# A minibinder against Cu-Zn superoxide dismutase

The starting design is a 74-residue minibinder that lays its first helix across a surface made mostly of loops on the target, Cu-Zn superoxide dismutase from Pseudomonadota.

Starting design: HSLAQLEKLYEAIYSAYQVFLEDVQDAKVEAKAKLAKGKESKEDVEKELKEDIEEAKEEFLREKIKHVIKFLKQ

Target: MRLTALALSFGLIAAATAAHASIAQAATAELKGADGKTLGTATLTEAPHGVLLRIEAKGLTPGWHGLHFHEKGDCGTPDFKSAGAHVHTTTAVVHGLLNPAGNDNGDLPNLFATADGSATAELFSPLVSLNGAGGRPALLDADGSSIVVHASPDDYKTQPIGGAGARVACGVVK

Structure prediction before any mutation:
């Protein structure tokens, strides 16, 4: 009786902690280049008012790279066009974090690659969610989503993607 | 066909059109860079740009037709 009661109590505590961990809501993306080889990872964490992103990548050309959430969890090589357009809630999207009319849910700040082609950043998007929190589009919906790294900087204003250029890396959010 | 099915078709065509606009801008940026480098003639760069835009139009048309056929099969 005493050993079985102690095991049940420990099991209940473990179950409660596991349930809280599952509520924390996190996702990852494995970033792949045009040849399908892994360049890095992104770790996404649900926040009260958006999504916190940590990205770690290698093999990028030095300098600033446009970075966006795309509406489909499909990173078909070599051009990643299967990822579709940016995450959006309307069919009247205006791109740009510095655009007064901007409403592009996929908008993110640029990613910087150092001279050796590596990039590490923590970024925040107030425009999306993992599972629909706050009425923001969910990155983990039925069609999924992806993170796309572009060849050139996003200028935060030019339509449709800030002049960020070709898609050079893509990772499915899961 | 329901309103929800029609809205899904419209959204799919809208998304394919955004990819087309991106492709056109990518081609224009590449053409401008080639002109700045001066390794190709202006005539060759302009021909390549026109071909790239036409290819992007054809790709958009194929995606649109694909989604219309999917809608009609529902």
């Amino acid at each position: 009786m005493r050993l079985t009661a102690l095991a049940l109590s420990f099991g209940l505590i473990a179950a409660a902690t596991a349930a809280h961990a599952s509520i924390a809501q996190a996702a990852t993306a494995e970033l792949k280049g045009a040849d399908g080889k892994t360049l890095g990872t992104a770790t996404l964490t649900e926040a009260p008012h958006g999504v916190l992103l940590r990205i770690e990548a290698k093999g990028l050309t030095p300098g600033w790279h446009g970075l966006h959430f795309h509406e489909k969890g499909d990173c078909g090589t070599p051009d990643f066009k299967s990822a579709g357009a940016h995450v959006h809630t309307t069919t009247a999207v205006v791109h740009g974090l510095l655009n007064p009319a901007g409403n592009d849910n996929g908008d993110l700040p640029n990613l910087f690659a150092t001279a050796d082609g590596s990039a590490t950043a923590e970024l925040f998007s107030p425009l999306v969610s993992l599972n629909g929190a706050g009425g923001r589009p969910a990155l983990l919906d039925a069609d999924g989503s992806s993170i796309v790294v572009h060849a050139s900087p996003d200028d935060y204003k030019t339509q449709p993607i800030g002049g960020a250029g070709a898609r050079v890396a893509c990772g499915v959010v899961k | 066909h329901s309103l929800a099915q029609l809205e899904k078709l419209y959204e799919a065509i809208y998304s394919a059109y955004q990819v087309f606009l991106e492709d056109v801008q990518d081609a224009k940026v590449e053409a401008k860079a080639k002109l700045a480098k001066g390794k190709e003639s202006k005539e060759d760069v302009e021909k390549e740009l026109k071909e790239d835009i036409e290819e992007a139009k054809e790709e958009f048309l194929r995606e649109k037709i694909k989604h219309v056929i999917k809608f009609l099969k529902q």

Early in that helix, binder Y10 rests on target T91, while binder Y14 lies against target H88, T91 and V93 and hydrogen-bonds to the V93 backbone. Binder E11 hydrogen-bonds to target H88 and sits near target E71, which is hydrogen-bonded to binder S15. Binder Q18 touches target A85, and binder V19 meets target K81 and G84.

Further along, binder E22 lies against target I161 and forms a salt bridge with target R167. Binder D23 and E59, the latter on the second helix, both pair with target K81. Binder Q25 hydrogen-bonds to the backbone of target Q159, and binder D26 rests on target G165.

All structures and outcomes here come from computational predictions of the interface, not from measurements. Mutations are always in the binder, and each trial starts from the best design so far.

## Around target R167 and the P160 loop

Q: Trial 1 combines E22L and E59V. What happens when these acidic side chains become hydrophobic?

A: The variant ranks far lower, and the starting design stays. Neither leucine nor valine can keep the salt bridges that binder E22 and E59 make with target R167 and K81. The variant cannot be placed reliably on the target, so its new contacts are unknown. Lost charge pairing is a plausible cause, but this trial cannot divide the blame.

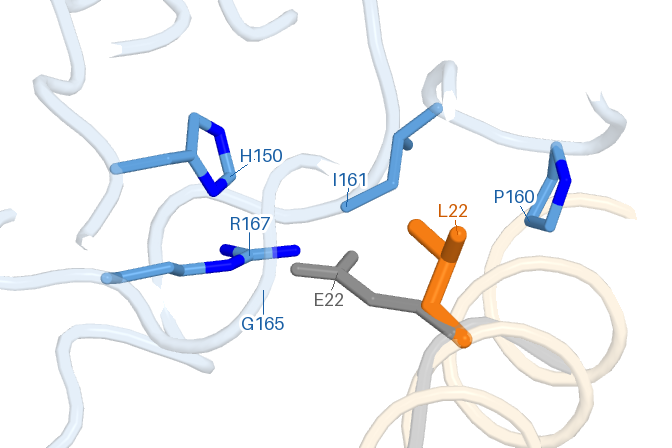
E22L, overlaid on the earlier design's pose, with the old side chain in gray, the new one in orange, and target residues including H150, I161 and R167 in blue. Each close-up shows one of several predicted models, with close polar atoms joined by dashes; the text follows the consensus of the predictions, so the two can differ.

Q: Trial 2 pairs Y10E with E22H. How does it compare with the starting design?

A: It is a large predicted loss, and both mutations are dropped. Y10E puts a charge where a ring rested on target T91. E22H offers target R167 a usually neutral histidine in place of a carboxylate. Either could be costly, and there is no trustworthy model of the complex to tell them apart.

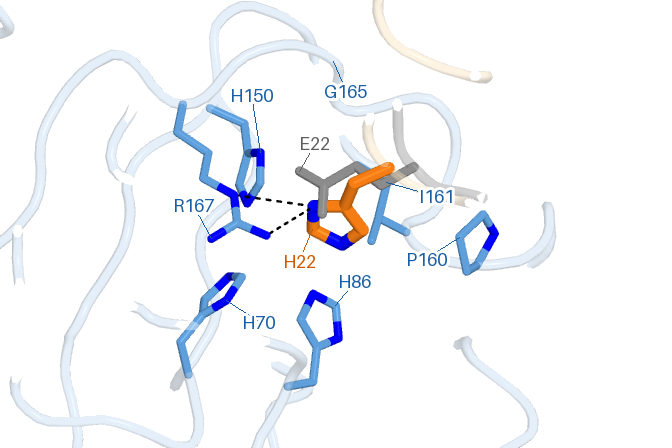
E22H among target residues including H70, H86, I161 and R167.

Q: Trial 3 makes Q25S alone. What does a shorter polar side chain do here?

A: The design ranks higher, and Q25S is carried forward. The glutamine's hydrogen bond to the backbone of target Q159 disappears, and serine only grazes target P160 and G163. However, binder L21 now settles on target P160, and binder V29 on target G163. The smaller residue may let the helix fit more closely against this loop, with its neighbours supplying the packing.

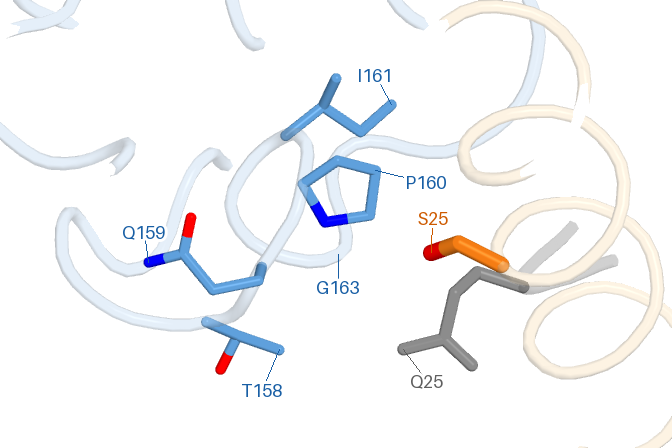
Q25S beside target Q159, P160 and G163.

## Along the first helix, from target T91 to G165

Q: Trial 4 adds Y14I and D23W to the Q25S design. What follows from removing one aromatic side chain and introducing another?

A: The variant is predicted to bind more weakly and is set aside. Isoleucine still reaches target T91, but lacks the tyrosine's packing on target H88 and V93 and its backbone hydrogen bond. Tryptophan leans on target K81 where aspartate made a salt bridge, and binder V29 leaves target G163. The tyrosine's reach and hydroxyl look useful, although neither mutation is tested alone.

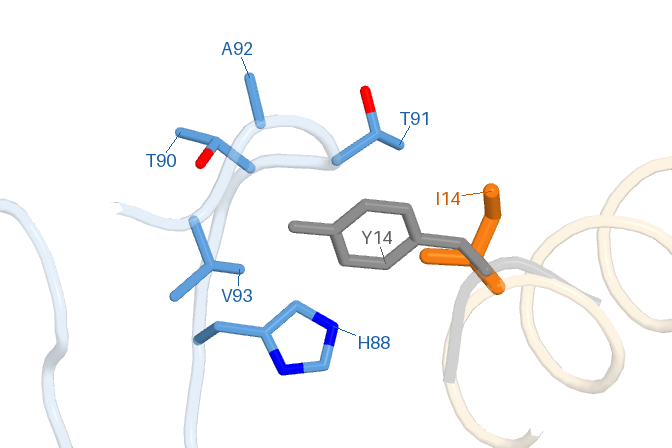
Y14I facing target H88, T91 and V93.

Q: In trial 5 the mutations are L21A and E22M. Where does this pair rank?

A: It ranks lower, so neither is kept. Alanine still touches target P160, and binder S25 now packs there too. Methionine lies against target A85, H86 and I161, but has no charge to offer target R167. The added packing may fail to repay the lost salt bridge, though trimming binder L21 could also contribute.

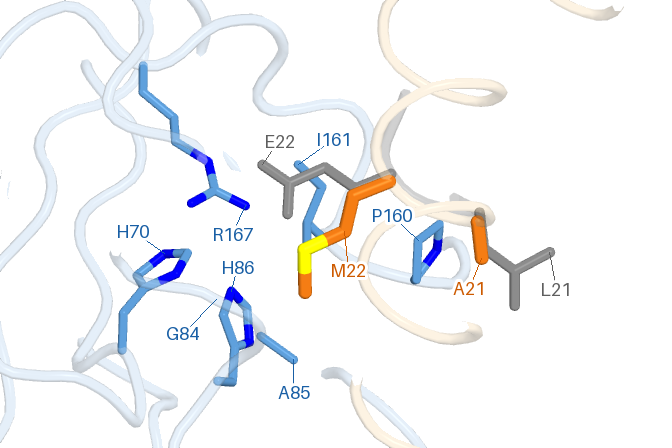
E22M and L21A with target A85, H86, P160, I161 and R167.

Q: Trial 6 removes a side chain with D23G. What is the effect?

A: The ranking is essentially unchanged, and the best design so far keeps D23. Glycine makes no lasting contact with the target, so the salt bridge to target K81 goes, as does the contact between binder V29 and target G163. That bridge appears to add little overall, perhaps because water can satisfy these charges nearly as well.

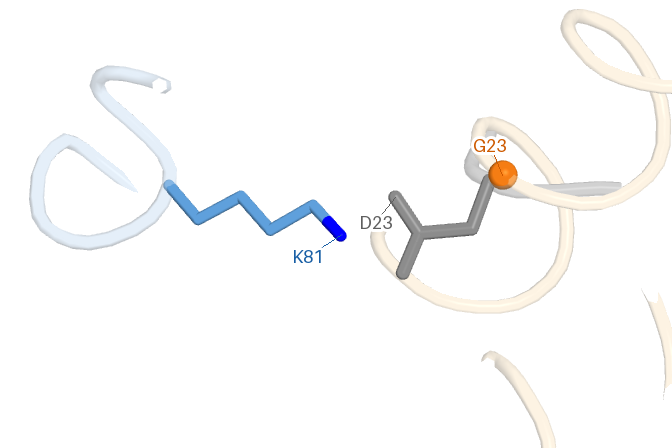
D23G opposite target K81.

Q: Trial 7 introduces the beta-branched residues of Y10V and Q18T. How does the design respond?

A: It ranks far lower and is discarded. Threonine keeps the glutamine's contact with target A85, but valine loses the tyrosine's hold on target T91. Binder Y14, though unmutated, loses both its packing and its hydrogen bond at target V93, and binder V29 parts from target G163. These changes suggest a shift in how the helix sits, which cannot be assigned to either mutation alone.

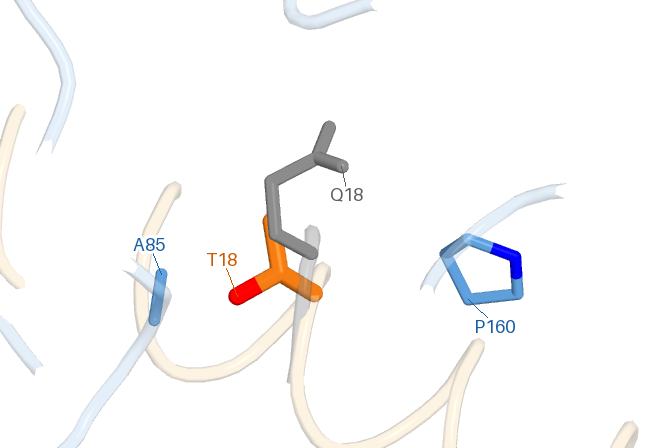
Q18T near target A85 and P160.

Q: Trial 8 makes E22D, keeping the charge on a side chain one carbon shorter. What is the result?

A: The predicted loss is large, and binder E22 stays. Glutamate lies along target I161 and reaches target R167, whereas the aspartate variant has no dependable placement on the target. As the only mutation, E22D shows that negative charge is not enough. The site probably needs glutamate's length as well, which also fits the losses in the variants carrying leucine, histidine or methionine here.

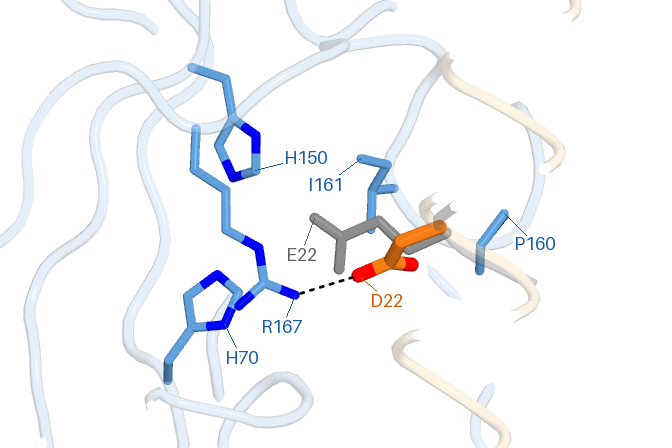
E22D with target H70, H150, I161 and R167.

Q: Trial 9 tries D26M. How does a long, flexible, nonpolar side chain fare?

A: It ranks lower and is not retained. Methionine keeps the aspartate's contact with target G165 and adds target A166, while binder V29 loses target G163. Its length may disturb the fit to this loop. The contacts do not settle the matter, since the same V29 contact vanishes in trial 6 with no net cost.

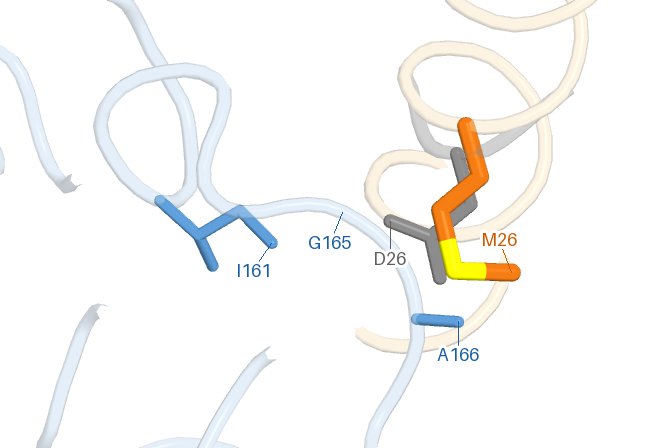
D26M against target I161, G165 and A166.

Q: Trial 10 makes D23V. What does valine do opposite target K81?

A: Binding is predicted to weaken, so D23 remains. Valine only brushes target K81, and binder V29 again leaves target G163. Glycine gives up the same salt bridge without a penalty, so the cost probably lies in valine itself, perhaps in placing nonpolar bulk beside a charged lysine. The tryptophan variant of trial 4 is consistent with that reading.

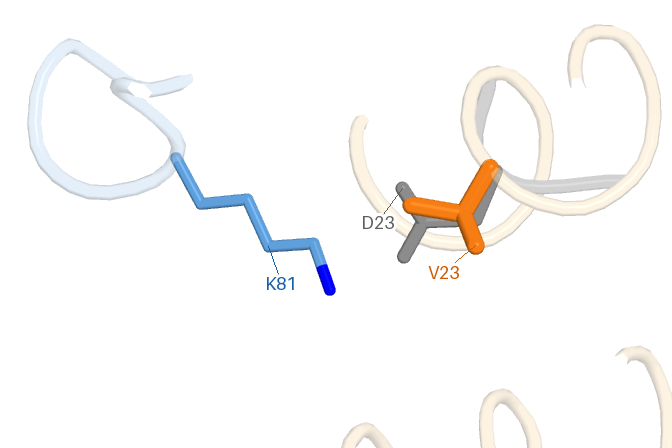
D23V next to target K81.

## Target H88 and the neighbouring loops

Q: Trial 11 brings F11 and A37 into the Q25S design through E11F and K37A. What comes of removing these charges?

A: The result is a predicted gain, and both mutations are kept. Binder E11 hydrogen-bonds to target H88 but sits close to the like charge of target E71. Phenylalanine removes that repulsion and packs against the histidine, while binder S15 gains a hydrogen bond to it. Binder position 37 has no stable target contact before or after. The contacts therefore point toward E11F, but the trial does not isolate it.

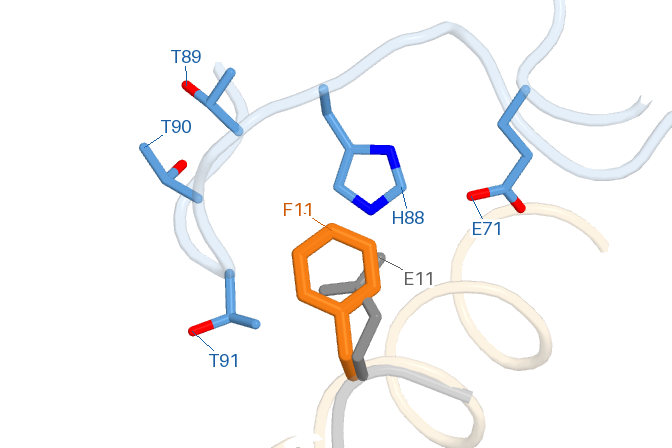
E11F beside target E71, H88 and T89.

Q: Trial 12 enlarges two side chains with V19I and E59Y. How does it compare?

A: It ranks below the best design so far, which is retained. In that design, binder V19 rests on target G84 and A85, and binder E59 no longer holds a steady contact. Isoleucine touches target K81 and G84 instead, and tyrosine also leans on K81. Crowding around the lysine is one possible explanation, and either mutation could be responsible.

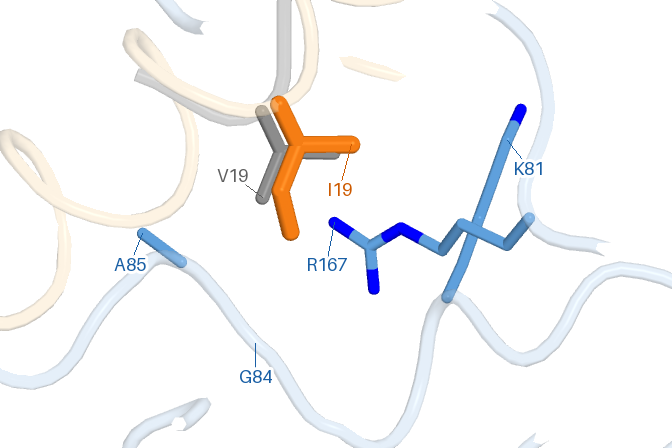
V19I with target K81, G84 and A85.

Q: Trial 13 combines S25T with E59K. What do an extra methyl group and a reversed charge do?

A: They bring a predicted loss, and both are dropped. Threonine loses the serine's light touch on target P160 and G163, while lysine skims target D79 and K81. Binder F11 gains target T89, and binder V19 and E22 gain target K81. Meanwhile, binder V19, L21 and D26 lose target A85, P160 and G165, respectively. The helix seems to shift, whether from branching at position 25, the new positive charge near target K81, or both.

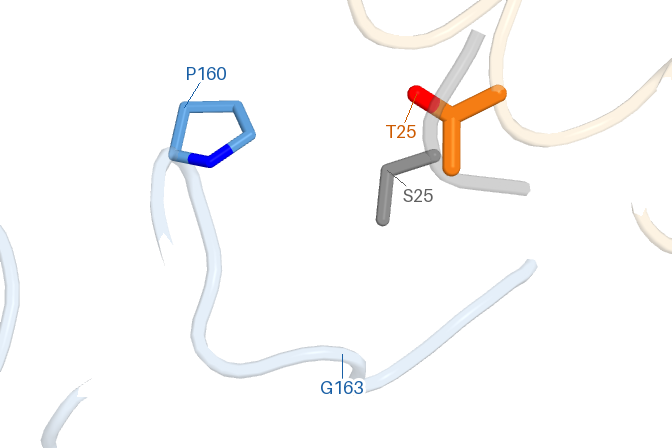
S25T near target P160 and G163.

Q: Trial 14 makes D26V alone. How does a short, branched, nonpolar side chain fare?

A: The design is predicted to bind more tightly, and D26V joins Q25S, E11F and K37A. Valine covers target A166 as well as G165, with no contact lost elsewhere. Methionine reaches the same residues in trial 9 yet ranks lower, albeit in an earlier design. A reasonable inference is that this glycine and alanine surface suits a nonpolar partner only if it is compact.

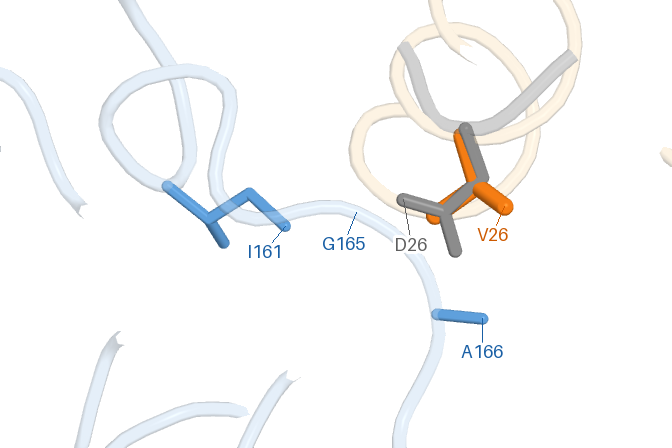
D26V against target I161, G165 and A166.

Q: Trial 15 introduces leucines through Q18L and V29L. What is the outcome?

A: The variant ranks higher, and both mutations are kept. Binder Q18 by now only grazes target A85 and P160, whereas L18 packs against target A85, H88 and V93, next to binder Y14. Binder L29 trades the valine's packing on target G163 for glancing contacts with target S152, G163 and G165. A broader nonpolar patch around target H88 may explain the gain, though the mutations are not tested separately.

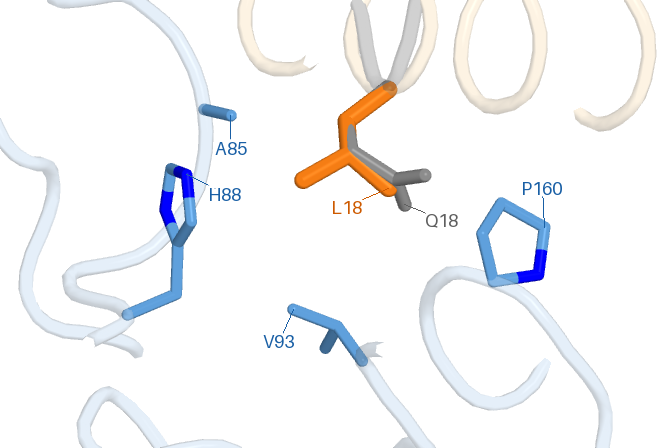
Q18L with target A85, H88, V93 and P160.

## The whole interface

The best design overall comes from trial 15 and ranks far higher than the start, with a confidently predicted interface. It carries E11F, Q18L, Q25S, D26V, V29L and K37A.

Final design: HSLAQLEKLYFAIYSAYLVFLEDVSVAKLEAKAKLAAGKESKEDVEKELKEDIEEAKEEFLREKIKHVIKFLKQ

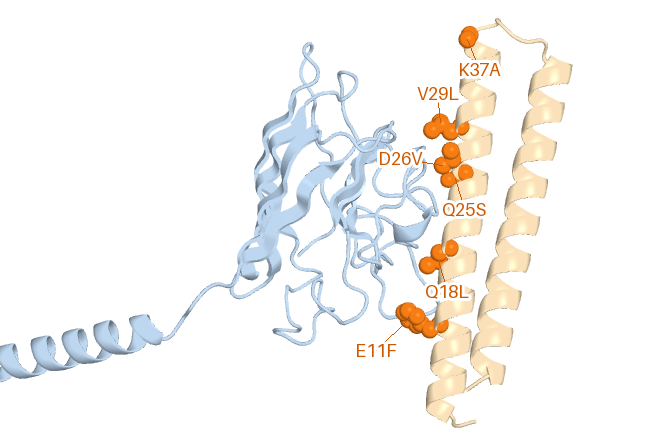
The final complex, with the target in pale blue, the binder in pale orange and the side chains that differ from the start as orange spheres.

The predictions favor a helix with glutamate at binder position 22, long enough to lie along target I161 and pair with target R167. Around target H88, T91 and V93, they favor aromatic and nonpolar side chains, namely binder Y10, F11, Y14 and L18, although that evidence comes from paired mutations. Binder S15 supplies hydrogen bonds to target E71 and H88. Against the target loop from P160 to A166, they favor a small serine at binder position 25 and a compact valine at 26, with binder L21 resting on the proline.

The predictions argue against replacing binder E22, even with aspartate, and against a long side chain such as methionine at position 26. More tentatively, they disfavor shrinking the tyrosines at 10 and 14, placing an acid near target E71, and adding nonpolar bulk around target K81, whose salt bridge to binder D23 appears dispensable.